# Side-chain substitutions in a minibinder for sigma-24

The target was RNA polymerase subunit sigma-24 from Eubacteriales.

Target sequence: MNDLPNAEEIYLRYITEYDDRDLEALLYAYRDGLYLFLLSYVKNEEDAEELMVDTFAKLAVDKPDFEKRRNGSFKSWLYAIARNNALMHIRRHKMDPVPLYEEMVSDADTPVSALLEDEQNKILYKALSRLKADYRRPLILLYIEGLTHEEIARAMGLRLRQVYNLTDRGKKALKKILEGMGIDDAVY

Starting binder sequence: MTPEQRREPVARFLDSAAEKARRNGEVFPDDLDDLPPARRAELDRQVEAYLPAFDALYDLWKGRRR

A model of the two together, with the target as the first chain:
């Protein structure tokens, strides 16, 4: 679980005091999760790396205000920014949206698995990588990042009912994939 | 970063500026020389701040510093 308990406080201090160490702490806390999430939008690792870095670089330049009441949790707000950057990247390059039956699964076995420290998370990510993108994206936020459905809705620009439908259907598909891998207990 | 490597990050930054302008109901011209001088100066300043920030953060991601 890639969470920094005081990330909101660190960010608010960063935009007031301009201490680069605060931005670095945020990068280290979220870089792996953001990279994984962005890889579900783009088809190569270099683009996902650059979009992840771009998200933080824009924070450094723009220093947008954050208000929990307006923006939700810091993590959901950060993921919304990253998602918007990915969507702009896709539009700029005139690439087809990542297909629902996408082929990016093969890249997840090596580099992203090495980023995950927990053996259960490695297995979970492998199973998630075999899902359609529409299921994979909200389930990454749910299981890897620990977001609530409300936070996922904010991060992805979806209605709460859509998130419940996608996660319910996605959990059923994930269970079948885990059973096919020889894992009968889908703990998460 | 090489000059070629800088093209993509600058393009991403300009896309974000154009999207922000669109959301505010403002025109973001294809030719930046058509921007009012004060807005062009602000954009230039933002790009100049963005590139070093991107480079430093990219080095941290890769675990390299020079």

All structures and effects described here came from computational predictions of the binding interface, and none was measured.

Step 1. Ala11Glu and Phe54Ala changed both binder helices. Ala11, in the first, had rested against the target's Arg92, while Phe54, in the second, had covered the target's Glu50, Val53, Asp54 and Ala57. The result was a large predicted loss, and the starting design remained the parent sequence. The variant could not be placed reliably on the target. Trading a broad ring for a methyl group probably removed much of the contact surface, though Glu11 may have contributed.

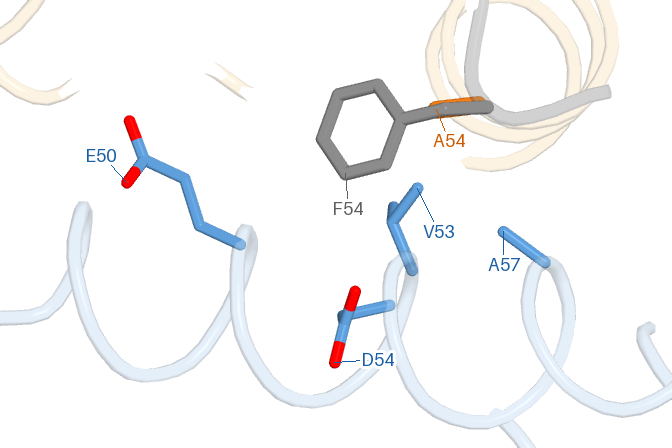
Phe54Ala beside target residues Glu50, Val53, Asp54 and Ala57, with the old side chain in gray, the new one in orange and the target's residues in blue. Each close-up shows one of several predicted models, with close polar atoms joined by dashes; the text counts only contacts that most of the models share.

Step 2. Phe54Leu replaced the same ring, and Leu60Asp replaced a second-helix leucine that had lain against the target's Glu24 and Leu27. The pair was predicted to destabilize the complex severely and was dropped. Again, no trustworthy binding arrangement emerged. Leucine may have covered too little of the ring's patch, and aspartate would have brought negative charge to a site flanked by a glutamate and a nonpolar side chain.

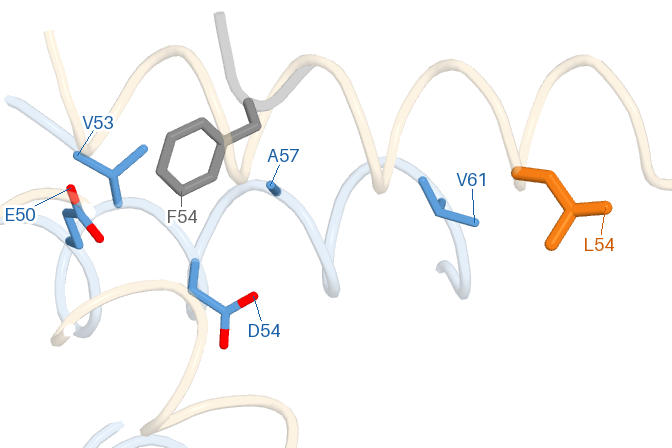
Phe54Leu, with the variant overlaid on the earlier design's pose, near target residues Glu50, Val53, Asp54, Ala57 and Val61.

Step 3. Phe13Tyr came with Ala56Arg. Phe13, in the first helix, had touched the target's Val61, and Ala56, in the second, had no consistent partner. Together they gave a predicted gain, and the variant became the parent sequence. Tyr13 kept the Val61 contact and added a hydrogen bond to the target's Asp62, while Arg56 grazed the target's Asp20 and Glu24. Both the new hydroxyl and the positive charge plausibly suited these acidic neighbors, so neither could take sole credit.

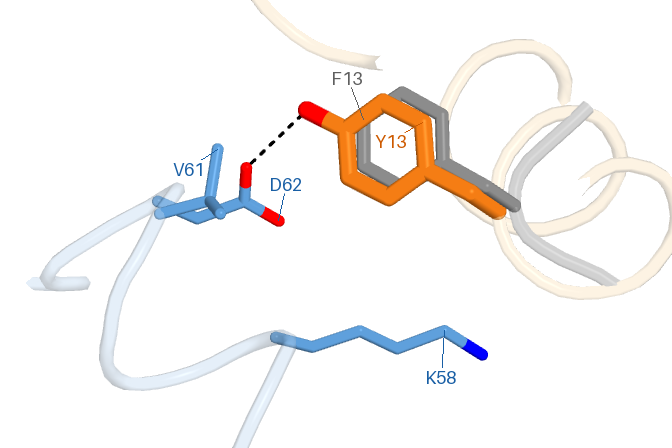
Phe13Tyr with target residues Lys58, Val61 and Asp62.

Step 4. Arg12Gln and Arg56Leu removed two binder arginines. Arg12 had lain along the target's Glu50 and Asp54, with a salt bridge to Glu50 and a backbone hydrogen bond to Lys58, though it also sat near the like-charged Arg92. Arg56 had only brushed the target's Asp20 and Glu24. Binding was predicted to weaken, so the parent sequence stayed. Gln12 kept the Lys58 bond and added one to Arg92 but gave up the salt bridge, and Leu56 found no lasting contact. Losing positive charge beside two acidic patches was a likely cost.

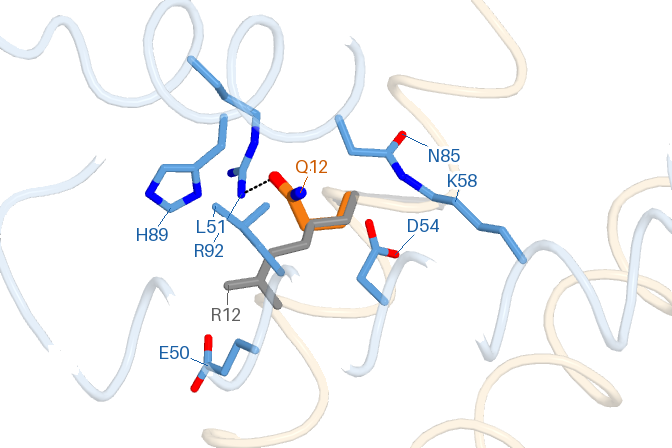
Arg12Gln among target residues including Glu50, Asp54, Lys58 and Arg92.

Step 5. Asp15Gly and Ser16Asn altered neighbors in the first helix. Asp15 had formed a salt bridge with the target's Arg92, and Ser16 had nestled against the target's Lys58 and hydrogen-bonded to it. This brought a predicted loss, and neither was kept. Gly15 only skimmed the target's Met88, while Asn16 touched Lys58 and Met88 without the hydrogen bond. The binder's Ala11 also left Arg92. The missing polar links probably mattered, and glycine may have loosened the helix.

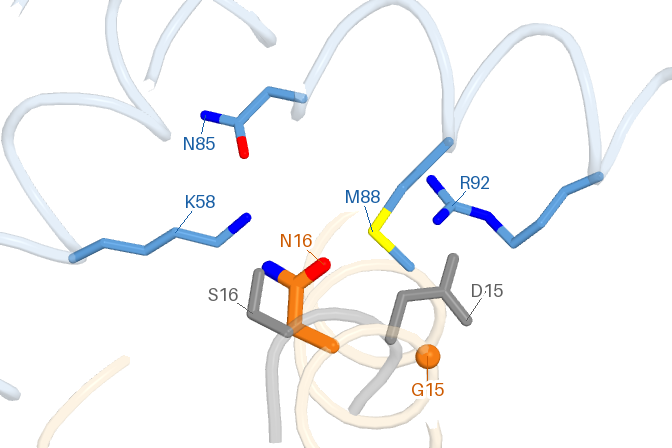
Ser16Asn and Asp15Gly with target residues Lys58, Asn85, Met88 and Arg92.

Step 6. Arg12Glu reversed the charge that had paired with the target's Glu50, and Phe54Tyr added a hydroxyl to the ring lying over the target's Val53 and Ala57. The substitutions were predicted to destabilize the complex and were set aside. Tyr54 kept all of the phenylalanine's contacts. Glu12 hydrogen-bonded to the target's His89 but sat close to the negative Asp54, and the binder's Arg7 took over the bridge to Glu50. Repulsion at position 12 seemed the likelier cause, although the tyrosine was not tested alone.

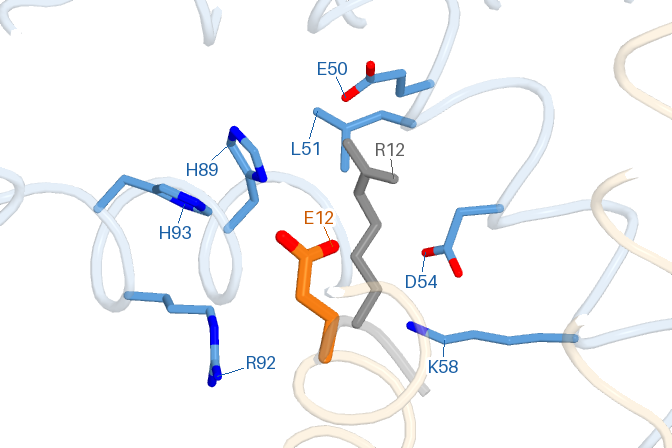
Arg12Glu among target residues including Glu50, Asp54, His89 and Arg92.

Step 7. Ser16Asp was paired with Tyr58Phe. Ser16 had hydrogen-bonded to the target's Lys58, and the binder's Tyr58, in the second helix, had touched the target's Val53 and hydrogen-bonded to Glu49. A predicted loss left the parent sequence in place. Asp16 made a salt bridge with Lys58 but also came near the target's Asp62, and Phe58 held Val53 without the bond to Glu49. The new ion pair was perhaps outweighed by the neighboring repulsion and the lost hydroxyl.

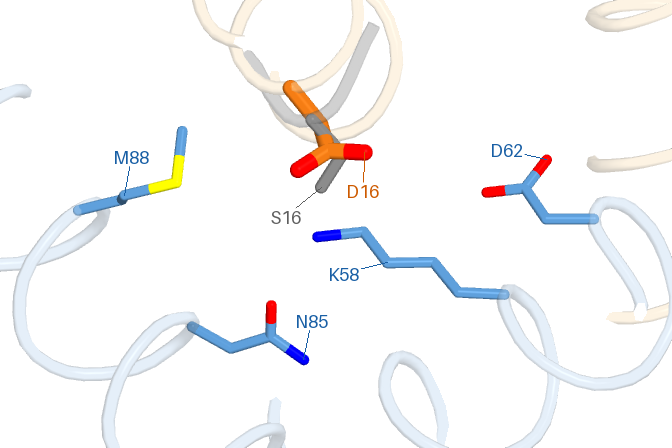
Ser16Asp with target residues Lys58, Asp62, Asn85 and Met88.

Step 8. Glu8His and Arg23Ser both fell in the first helix. Glu8 had made a salt bridge with the target's Arg92 and hydrogen bonds to His89 and His93, whereas Arg23 had no regular target contact. The variant was predicted to weaken binding and was not carried forward. His8 hydrogen-bonded to the target's Glu50 instead, Ser23 stayed out of contact, and the binder's Ala11 came off Arg92. A carboxylate appeared to be the better match for this cluster of arginine and histidines.

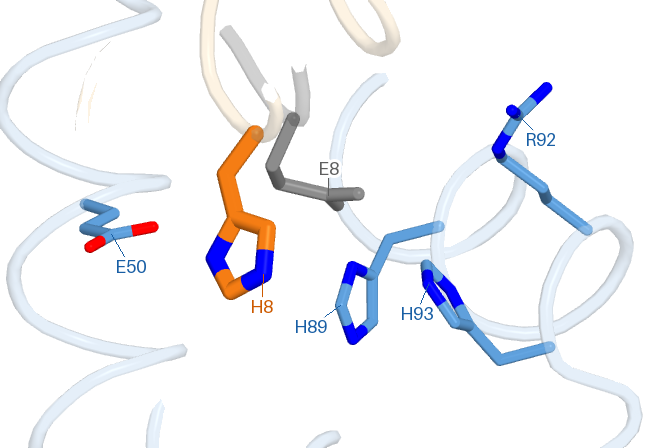
Glu8His with target residues Glu50, His89, Arg92 and His93.

Step 9. Tyr13Phe and Tyr50Trp exchanged two binder rings that had both touched the target's Val61. Tyr13 had also hydrogen-bonded to the target's Asp62, while Tyr50, in the second helix, had met Ala57 and hydrogen-bonded to Asp54. The predicted loss was large, and both tyrosines stayed. Trp50 kept Ala57 and Val61 but not the hydrogen bond, and Phe13 no longer held the target at all. Since Phe13 had reached Val61 in the starting design, the bulkier tryptophan may have crowded it away.

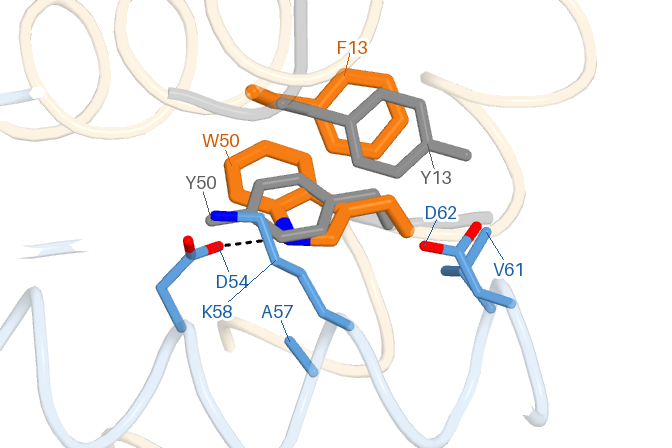
Tyr50Trp and Tyr13Phe with target residues Asp54, Ala57, Lys58, Val61 and Asp62.

Step 10. Tyr13Ile removed the ring that had engaged the target's Val61 and Asp62, and Ala53Trp enlarged a second-helix residue lightly touching the target's Ala57 and Ala60. The complex was predicted to be strongly destabilized, and the pair was discarded. Trp53 reached the target's Asp20, Leu23 and Ala60, but the binder shifted. Ile13 had no stable partner, Ser16 stopped leaning on the target's Lys58, and Phe54 left Ala57. Tryptophan may have acted as a wedge where the helices needed to sit close, compounding the loss of Tyr13.

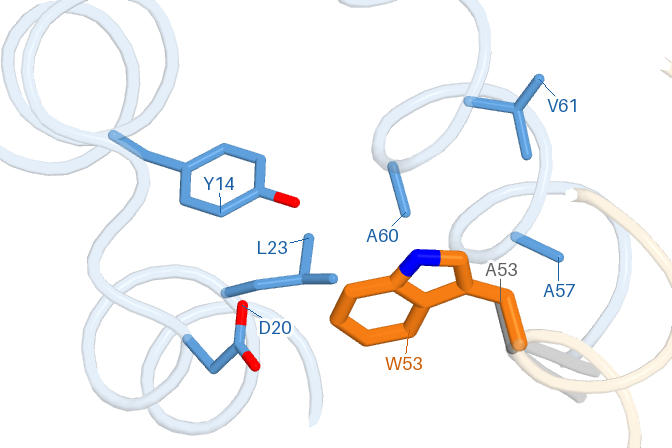
Ala53Trp among target residues including Asp20, Leu23, Ala57 and Ala60.

Step 11. Arg56Lys and Arg65Asn changed the later part of the second helix. Arg56 had been at the fringe of the target's Asp20 and Glu24, and Arg65 had formed a salt bridge with the target's Glu49. The outcome was a predicted loss, so both arginines remained. Lys56 actually bridged to Asp20 and Glu24, but Asn65 hardly reached Glu49, and the binder's Arg12 lost its backbone bond to the target's Lys58. Those losses may have outweighed the new bridges, though the contacts alone did not settle it.

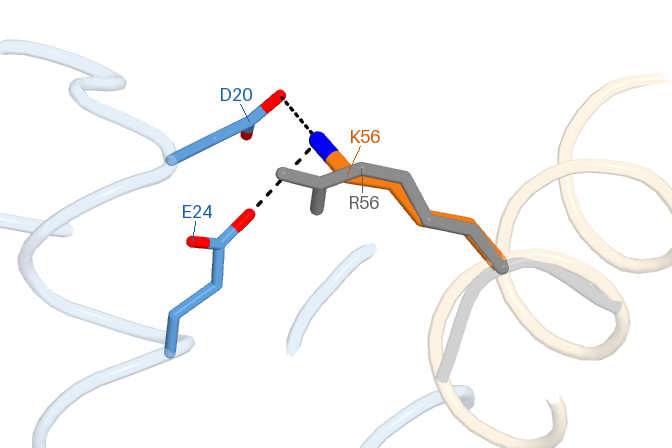
Arg56Lys with target residues Asp20 and Glu24.

Step 12. Tyr50Arg and Tyr58Thr replaced two second-helix tyrosines. Tyr50 had engaged the target's Asp54, Ala57 and Val61, and Tyr58 the target's Glu49 and Val53. Predicted binding weakened, and the parent sequence was unchanged. Arg50 kept Val61 and bridged to the target's Asp62, but lay near the positive Lys58, while Thr58 made only glancing contact with Val53. Each tyrosine had combined nonpolar contact with a hydrogen bond to an acid, a dual role that these replacements apparently filled less well.

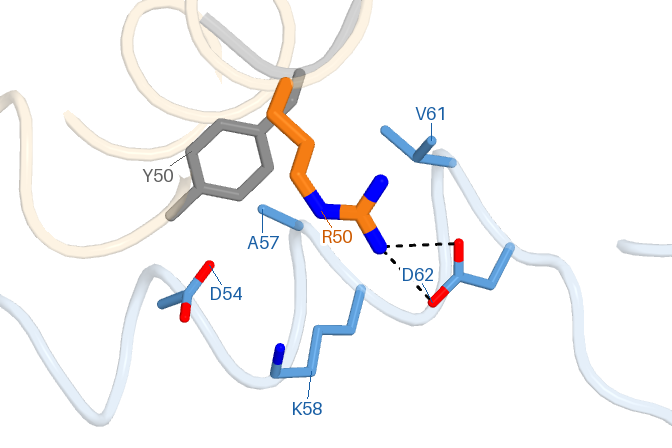
Tyr50Arg with target residues Asp54, Ala57, Lys58, Val61 and Asp62.

Step 13. Glu8Ala took away the side chain linked to the target's His89, Arg92 and His93, and Tyr13Glu replaced the ring beside the target's Val61 and Asp62. A large predicted loss followed, and neither was retained. The binder's position became too uncertain to assign contacts. Alanine could not have made Glu8's polar bonds, and a glutamate near Asp62 would probably have been repelled, so the first helix may have lost its grip at both sites.

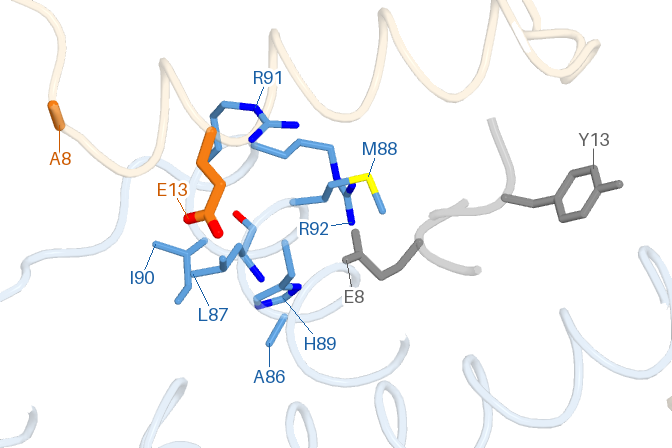
Tyr13Glu and Glu8Ala, with the variant overlaid on the earlier design's pose and target residues Ala86 through Arg92 drawn.

Step 14. Pro9Leu, in the first helix, came with Asp33Ala, in the binder's loop. Neither original residue had touched the target consistently. The pair was predicted to stabilize the complex and became the new parent sequence. Neither replacement made steady contact either. The binder's Arg12 moved away from the like-charged target Arg92, but Glu8 lost its salt bridge to that residue, so the contacts did not explain the gain. Removing a proline may have made the helix more regular, although that substitution was not isolated.

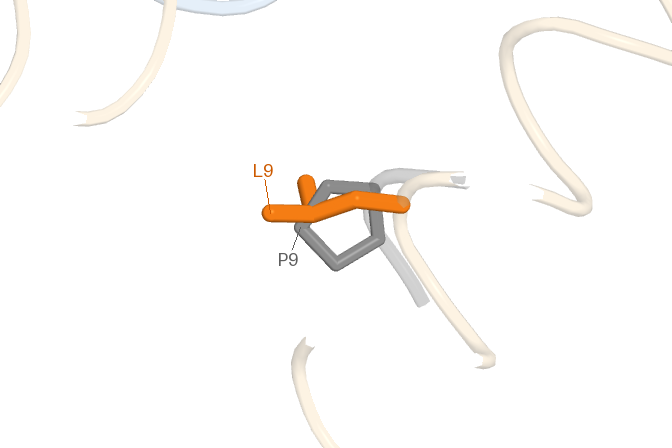
Pro9Leu, with no target residue near enough to be drawn.

Step 15. Phe54Lys was combined with Arg64Tyr. Phe54 had spanned the target's Glu50, Val53, Asp54 and Ala57, and Arg64, near the binder's end, had pressed against the target's Arg31 despite their shared charge. Binding was predicted to weaken sharply, and the parent sequence stood. Lys54 touched the same residues and added salt bridges to Glu50 and Asp54, while Tyr64 met the target's Tyr28 and Arg31. These favorable-looking contacts did not account for the result. One possibility was that burying a charge beside Val53 and Ala57 cost more than the bridges repaid.

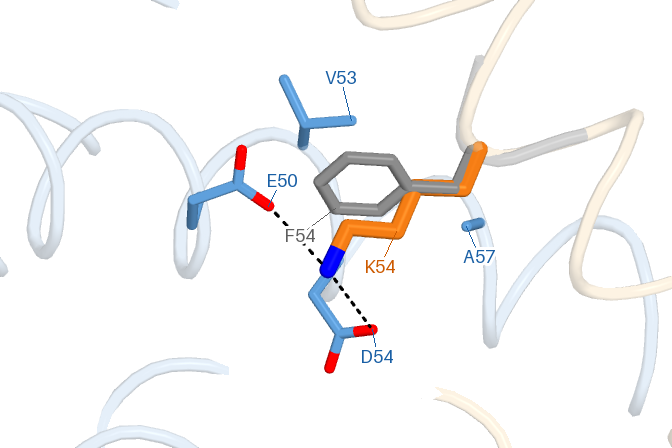
Phe54Lys with target residues Glu50, Val53, Asp54 and Ala57.

The best design overall came from step 14. It carried Pro9Leu, Phe13Tyr, Asp33Ala and Ala56Arg, and showed a large predicted gain over the start, with a confidently modelled interface.

Final binder sequence: MTPEQRRELVARYLDSAAEKARRNGEVFPDDLADLPPARRAELDRQVEAYLPAFDRLYDLWKGRRR

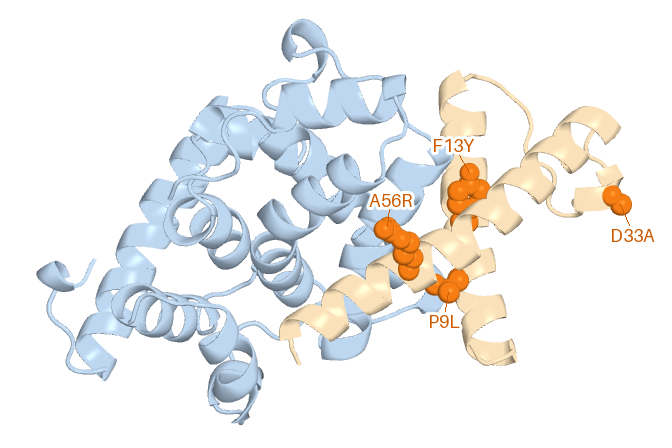
The whole final complex, with the target in pale blue, the binder in pale orange and the side chains that differ from the start as orange spheres.

Because substitutions always came in pairs, the preferences at single positions remained inferences. The predictions favored a second helix with a nonpolar face: Phe54 over the target's Val53 and Ala57, Leu60 against Leu27, and a small residue at binder position 53. The binder's Leu57 and Trp61, never varied, extended that face to the target's Leu23, Phe56, Tyr35 and Met52. Tyrosines were favored at binder positions 13, 50 and 58, where the rings met the target's surface and the hydroxyls could reach its Asp62, Asp54 and Glu49, respectively.

Around this core, the predictions favored matched charges. The binder's Arg12 faced Glu50, Arg56 faced Asp20 and Glu24, and Lys62 and Arg65 faced Glu49. Its acidic Glu8 and Asp15 suited the target's His93 and Arg92, and a small, neutral Ser16 suited Lys58. They disfavored designs with acids at binder positions 12, 13, 16 or 60, tryptophan at 50 or 53, or no aromatic ring at 54, and new salt bridges did not rescue variants that gave up these established contacts.